# Side-chain changes in an antibody Fv modelled against a nuclear transport factor 2 family protein

The target was a nuclear transport factor 2 family protein from Gammaproteobacteria, possibly a single domain of it. The site combined aromatic and aliphatic side chains with a helical stretch and neighbouring loops rich in polar and charged residues.

Target sequence: MNDSKKLEHFLHVQVEHWNKGDKEGFLGCYRDIAENGLDIEYVGYPKADPWVTLNAMWDQEREKIRIDILAAIVSGNEAACHHRNNRTTGEPATHTIELYKFENGHLSARYFIGR

Starting antibody Fv: VH: QVQLQQSGADLVRPGASVKLSCTASGFLLFLFSIHWVKQRPEQGLEWIGRIDELFGDIKYAPKFQDKATLTADTSSNTAYLQLSSLTSEDTAVYYCGRATKDSSWGQGTTLTVSS VL: DIVMTQSQKLMSTSVGDRVSITCKASQIVRHFVAWYQQKPGQSPKPLIYLASKRQTGVPDRFTGSGSGTDFTLTINNVQSDDLADYFCLQDYSSPYTFGAGTKLELK

All structures and outcomes described here were predicted by computation, and none came from an assay. Each candidate was built from and compared with the parent, the best design up to that point. Antibody residues are labelled heavy or light and numbered sequentially along each chain; unlabelled residues belong to the target.

## 1. Heavy F32Y and light S93L

Heavy Phe32, in CDR-H1, lay against the target's helical Ala56 and Gln60, while light Ser93 had no stable contact. The candidate scored above the starting design and became the parent. Heavy Tyr32 kept the same partners, and light Leu93 remained off the target. A hydroxylated ring may suit the polar surroundings of Gln60, but no new contact explained the gain.

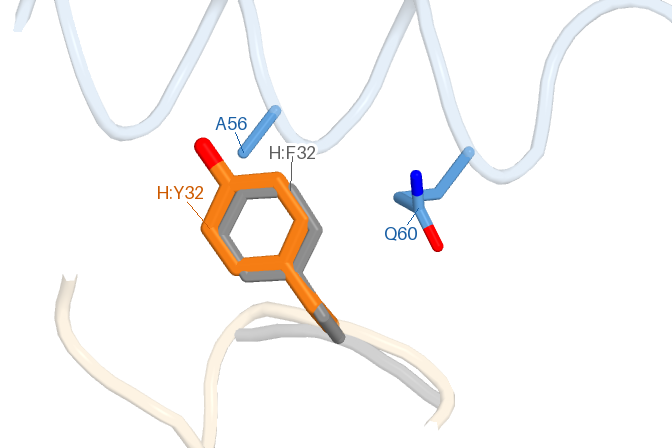
Heavy F32Y beside target Ala56 and Gln60, with the old side chain in gray, the new one in orange and target residues in blue. Here and below, any dashes link polar atoms that lie close in one sampled model; some don't hold up in repeat predictions, and the text doesn't count them.

## 2. Heavy F30H/D52Y/K101S

Heavy Phe30 covered the target's loop residues Tyr45 and Pro46, heavy Asp52 sat near the similarly charged Glu61, and heavy Lys101 rested on Asp59. Predicted binding was weaker, and the parent stood. Heavy His30 retained only Tyr45, heavy Tyr52 lay across Gln60 and Glu61, and heavy Ser101 hydrogen-bonded to Asp59. Losing Pro46, along with a salt bridge from heavy Asp57 to Arg87, may have outweighed the gains in this setting.

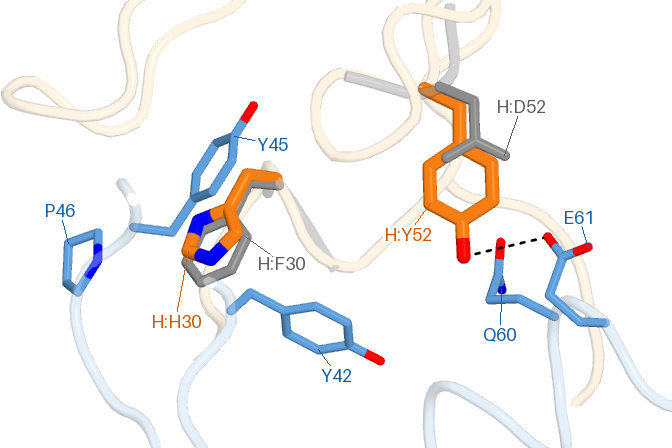
Heavy F30H/D52Y with target Tyr45, Pro46, Gln60 and Glu61.

## 3. Heavy G56T/T100S

Heavy Gly56 only grazed the target's Arg115, as heavy Thr100 did Asp59 and Gln60. The candidate scored level with the parent and was not kept. Both replacements remained equally peripheral, which probably left little to gain or lose.

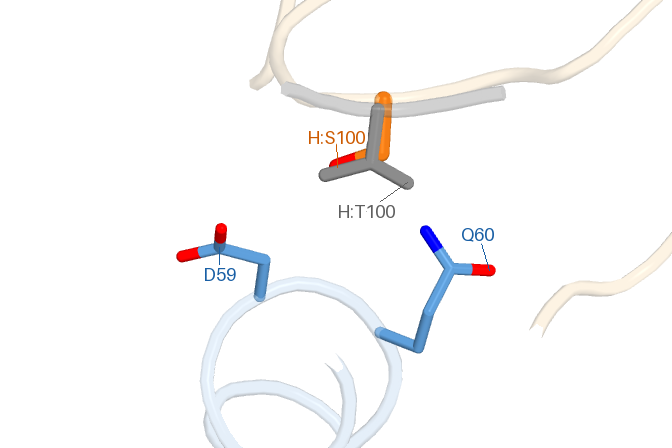
Heavy T100S near target Asp59 and Gln60.

## 4. Heavy F30Y/G56N

These changes replaced heavy Phe30, on Tyr45 and Pro46, and heavy Gly56, at the fringe of Arg115. Predicted binding was essentially unchanged, so the parent remained. Heavy Tyr30 stayed on Tyr45 and hydrogen-bonded to the Pro46 backbone, while heavy Asn56 settled against Arg115. The new bond may merely have replaced one with water.

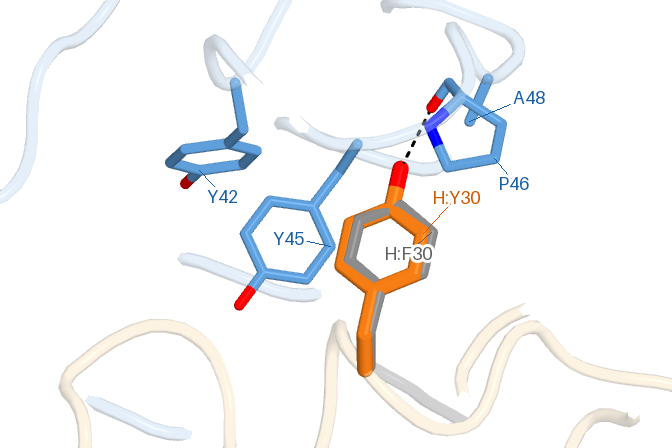
Heavy F30Y with target Tyr42, Tyr45, Pro46 and Ala48.

## 5. Heavy S33N/L54N/G56T and light F32L

Heavy Ser33 made a backbone hydrogen bond to Gln60, heavy Leu54 touched Tyr42 and Tyr45, and heavy Gly56 skirted Arg115. Light Phe32 lay on Glu63 and Lys64. The candidate scored about as well as the parent and was set aside.

Heavy Asn33 added a hydrogen bond to Glu61, and heavy Asn54 and light Leu32 kept their predecessors' partners. Heavy Asn54 also made a backbone bond to Tyr45, but heavy Glu53 lost its own and shifted toward the like charge of Glu61. Gains and losses apparently balanced.

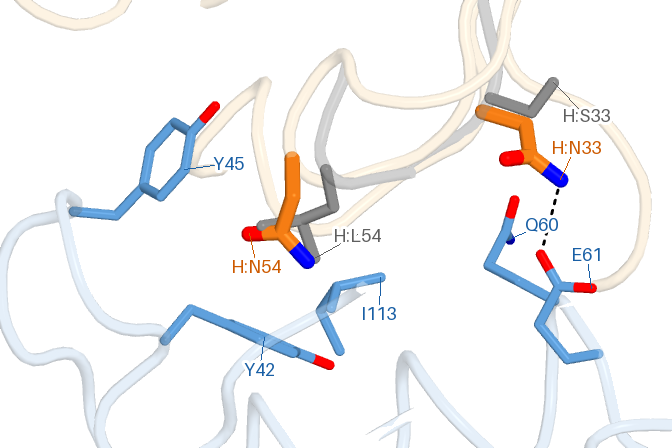
Heavy S33N/L54N with target Tyr42, Tyr45, Gln60 and Glu61.

## 6. Heavy L31M/L54F

Both leucines met the target's Tyr42, with heavy Leu31 also reaching Thr53 and Ala56, and heavy Leu54 reaching Tyr45. Predicted binding was much weaker, and neither change was retained. Heavy Met31 lay on Val52 and Thr53, having left Tyr42 and Ala56, while heavy Phe54 exchanged Tyr45 for Met57. Heavy Ser33 lost its bond to Gln60. Since both replacements were hydrophobic, shape probably mattered more than hydrophobicity alone.

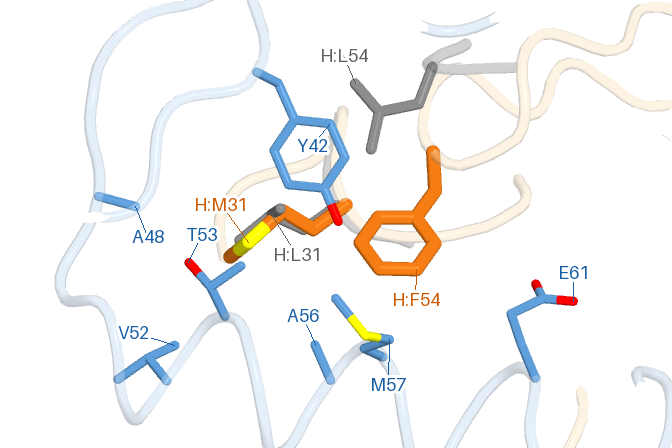
Heavy L31M/L54F with target Tyr42, Val52, Thr53, Ala56 and Met57.

## 7. Heavy L54I and light L50F

Heavy Leu54 sat against Tyr42 and Tyr45, and light Leu50 against Glu63. The candidate scored on a par with the parent, which stayed in place. Both new side chains preserved those contacts, suggesting that isoleucine fitted the tyrosines much as leucine had. Elsewhere, heavy Glu53 gained a backbone bond to Arg115 and heavy Asp57 lost its salt bridge.

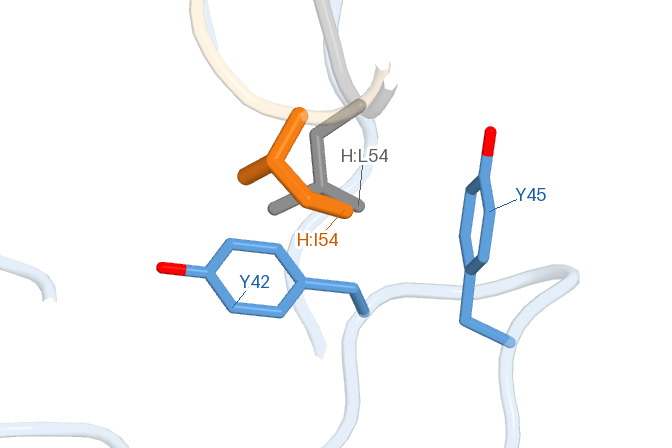
Heavy L54I against target Tyr42 and Tyr45.

## 8. Heavy L28K/L31F

Heavy Leu28 touched the target's Ala48, and heavy Leu31 nestled among Tyr42, Thr53 and Ala56. The candidate scored far below the parent and was discarded. Its placement on the target was too uncertain to assign contacts. A rigid ring may have crowded the space at heavy position 31, although the added lysine could also have contributed.

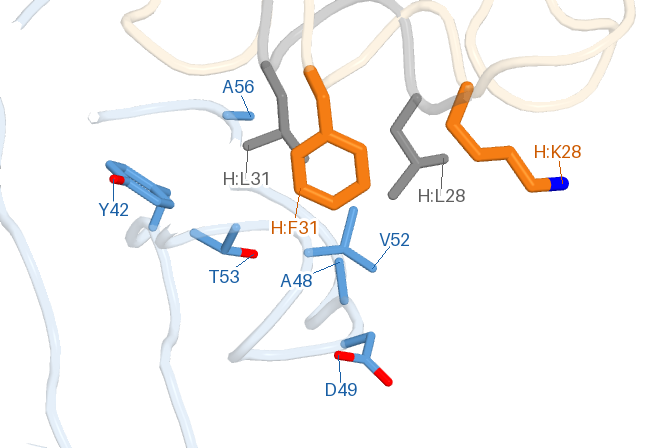
Heavy L28K/L31F with target Tyr42, Ala48, Thr53 and Ala56.

## 9. Heavy F30I/Y32F and light Y92F

Heavy Phe30 contacted Tyr45 and Pro46, heavy Tyr32 contacted Ala56 and Gln60, and light Tyr92 rested on Thr89. Predicted binding was far weaker, leaving the parent in place. Heavy Ile30 kept only Tyr45, heavy Phe32 held the same partners, and light Phe92 drew back from Thr89. Heavy Glu53 also lost its backbone bond to Tyr45. The result was consistent with a preference for a ring at heavy position 30 or tyrosine at 32, without isolating either.

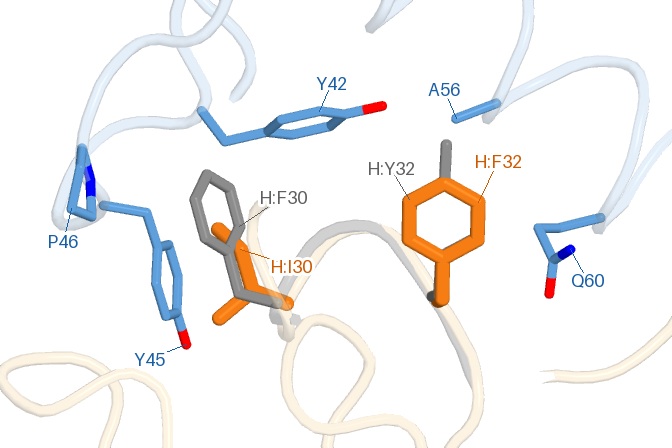
Heavy F30I/Y32F with target Tyr45, Pro46, Ala56 and Gln60.

## 10. Heavy S33D/F55Y and light L50I

Heavy Ser33 bonded through its backbone to Gln60, heavy Phe55 lay on the strand residue Ile113, and light Leu50 touched Glu63. The candidate scored below the parent and was dropped. Heavy Asp33 exchanged the Gln60 bond for a salt bridge to Lys64, but sat near the acidic Glu61. Heavy Tyr55 stayed on Ile113, whereas light Ile50 left the target. The lost contacts and charge repulsion may together have been responsible.

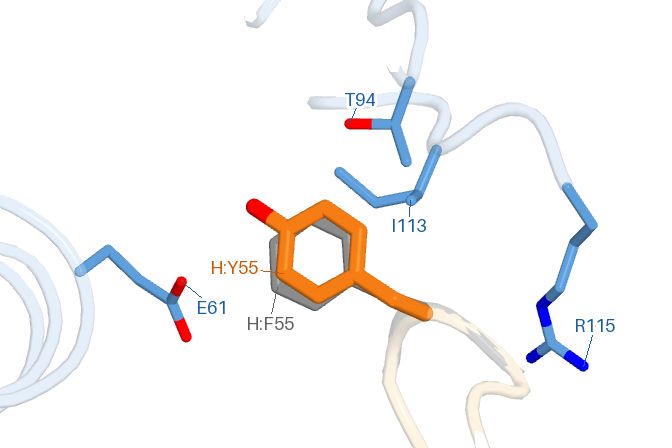
Heavy F55Y with target Glu61, Thr94, Ile113 and Arg115.

## 11. Heavy L28V/S33D/D52S and light K53R

Heavy Leu28 touched Ala48, heavy Ser33 bonded to Gln60, and heavy Asp52 neighboured Glu61; light Lys53 had no lasting contact. Predicted binding hardly moved, and the parent was retained. Heavy Val28 lost Ala48, heavy Ser52 brushed Glu61 and Arg115, and light Arg53 just reached Glu63. Heavy Asp33 again lay near Glu61 but this time kept the Gln60 bond. Removing one nearby acid may have compensated for adding another.

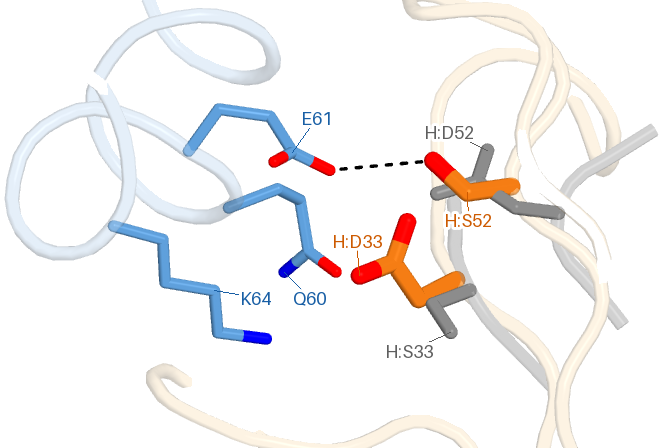
Heavy S33D/D52S with target Gln60, Glu61 and Lys64.

## 12. Heavy F30L/L31P and light D91Y

Heavy Phe30 and Leu31 together spanned the target's Tyr42, Tyr45, Pro46, Thr53 and Ala56, while light Asp91 lightly touched Lys64. The candidate scored far below the parent and was rejected. No reliable binding geometry emerged. Proline may have distorted CDR-H1 while removing leucine's reach, though the other changes could have shared the blame.

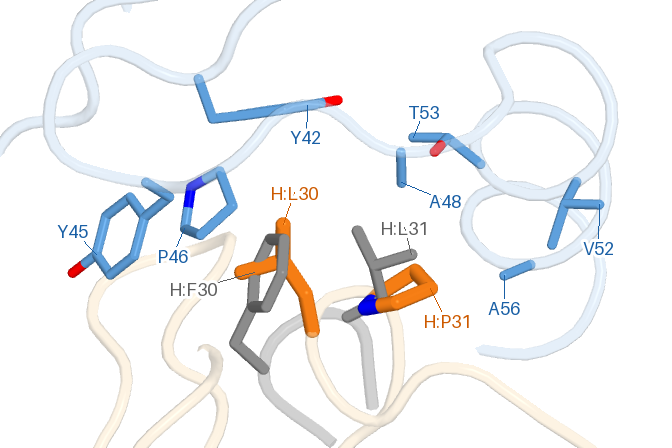
Heavy F30L/L31P with target Tyr42, Tyr45, Pro46, Thr53 and Ala56.

## 13. Heavy R50H and light F32N/D91Q

Heavy Arg50 lay near the similarly charged Arg87, light Phe32 covered Glu63 and Lys64, and light Asp91 bordered Lys64. Predicted binding was comparable to that of the parent, which was kept. Heavy His50 and light Gln91 made no persistent contact, and light Asn32 only skimmed Glu63. Either these contacts contributed little, or relief of the repulsion offset their loss.

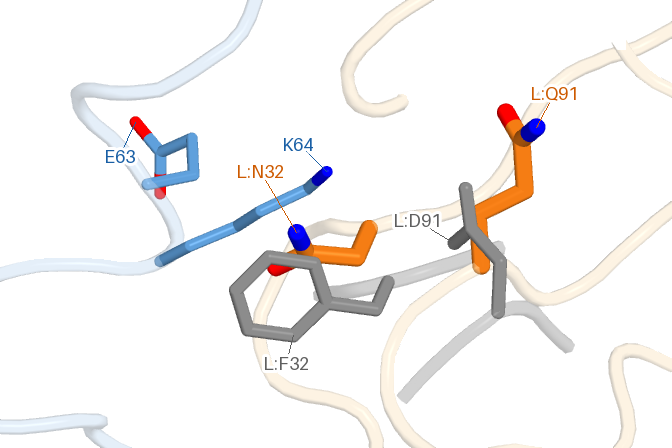
Light F32N/D91Q with target Glu63 and Lys64.

## 14. Heavy F55R/T100N and light Y92S

Heavy Phe55 rested on Ile113, heavy Thr100 grazed Asp59 and Gln60, and light Tyr92 lay on Thr89. Predicted binding was stronger, and this candidate became the parent.

Heavy Arg55 kept Ile113 and also reached Glu61, heavy Asn100 hydrogen-bonded to the Asp59 backbone, and light Ser92 largely withdrew from Thr89. Heavy Arg50 gained a salt bridge to Glu91 and light Asp91 a backbone bond to Lys64, although heavy Ser33 lost its Gln60 bond. Arginine plausibly suited this spot by offering an aliphatic stem to Ile113 and a positive tip near Glu61, but its contribution was not isolated.

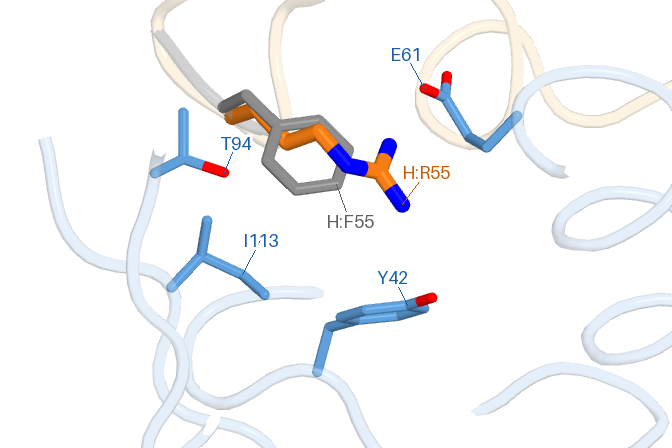
Heavy F55R with target Tyr42, Glu61, Thr94 and Ile113.

## 15. Heavy F30H/D52Y/L54I/K101S

Heavy Phe30 covered Tyr45 and Pro46, heavy Asp52 faced Glu61, and heavy Leu54 touched Tyr42, Tyr45 and Ile113. Heavy Lys101 lay on Asp59, near the positive Lys23. The candidate scored above the parent and replaced it.

Heavy His30 kept Tyr45, and heavy Ile54 kept both tyrosines. Heavy Tyr52 lay across Gln60 and Glu61, hydrogen-bonding to the latter, and heavy Ser101 bonded to Asp59. Heavy Ser33 regained Gln60 and heavy Arg55 bonded to Thr96, while the contacts with Ala48 and Thr53 disappeared.

Replacing like-charge pairings with hydrogen bonds probably helped. However, three of these changes had scored below their parent in candidate 2, so their value seemed to depend on heavy Ile54, the changes inherited from candidate 14, or both.

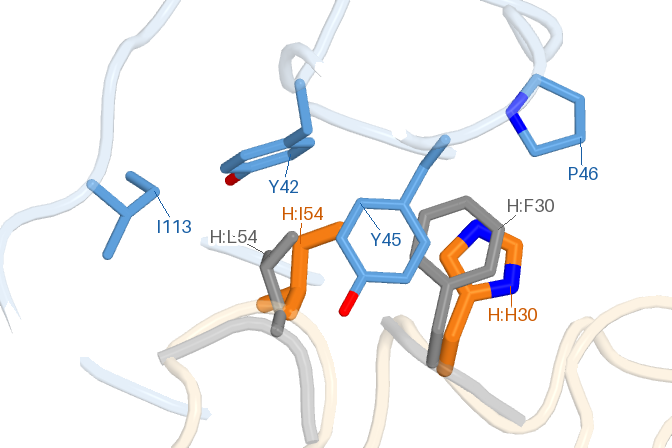
Heavy F30H/L54I with target Tyr42, Tyr45, Pro46 and Ile113.

## The final design and what the target favoured

Candidate 15 was the best design overall, with a confidently modelled interface and predicted binding far stronger than at the start. It carried heavy F30H/F32Y/D52Y/L54I/F55R/T100N/K101S and light Y92S/S93L.

Final antibody Fv: VH: QVQLQQSGADLVRPGASVKLSCTASGFLLHLYSIHWVKQRPEQGLEWIGRIYEIRGDIKYAPKFQDKATLTADTSSNTAYLQLSSLTSEDTAVYYCGRANSDSSWGQGTTLTVSS VL: DIVMTQSQKLMSTSVGDRVSITCKASQIVRHFVAWYQQKPGQSPKPLIYLASKRQTGVPDRFTGSGSGTDFTLTINNVQSDDLADYFCLQDSLSPYTFGAGTKLELK

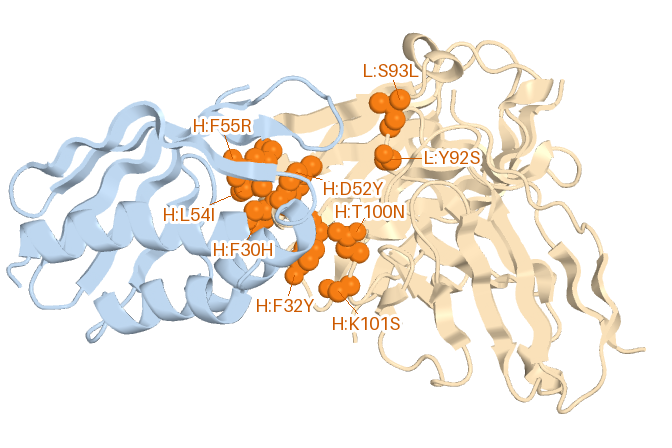
The final complex, with the target in pale blue, the antibody in pale orange and side chains that differ from the start as orange spheres.

The heavy chain carried most of the modelled interface. Around the target's Tyr42, Tyr45 and Ala56, the predictions favoured leucine at heavy position 31, a ring at 30 and a medium-sized side chain such as isoleucine at 54, with heavy Glu53 bonding to Tyr45.

Along Asp59, Gln60 and Glu61, they favoured neutral hydrogen-bonding residues in combination: tyrosine at heavy 32 and 52, asparagine at 100 and serine at 101. Arginine at heavy 55 linked this acidic stretch to the strands, forming a salt bridge with Glu61 while touching Thr96 and Ile113. Heavy Asp57 and Lys59 supplied opposite charges to Arg87 and Glu91. The light chain, which mainly met Glu63, Lys64 and Thr88, appeared more tolerant of change.

The predictions argued most strongly against replacing heavy Leu31, since every candidate that did so scored far below its parent, though always with other changes present. They also suggested avoiding aliphatic residues at heavy 30, phenylalanine at heavy 54 and additional acidic residues near the target's Glu61.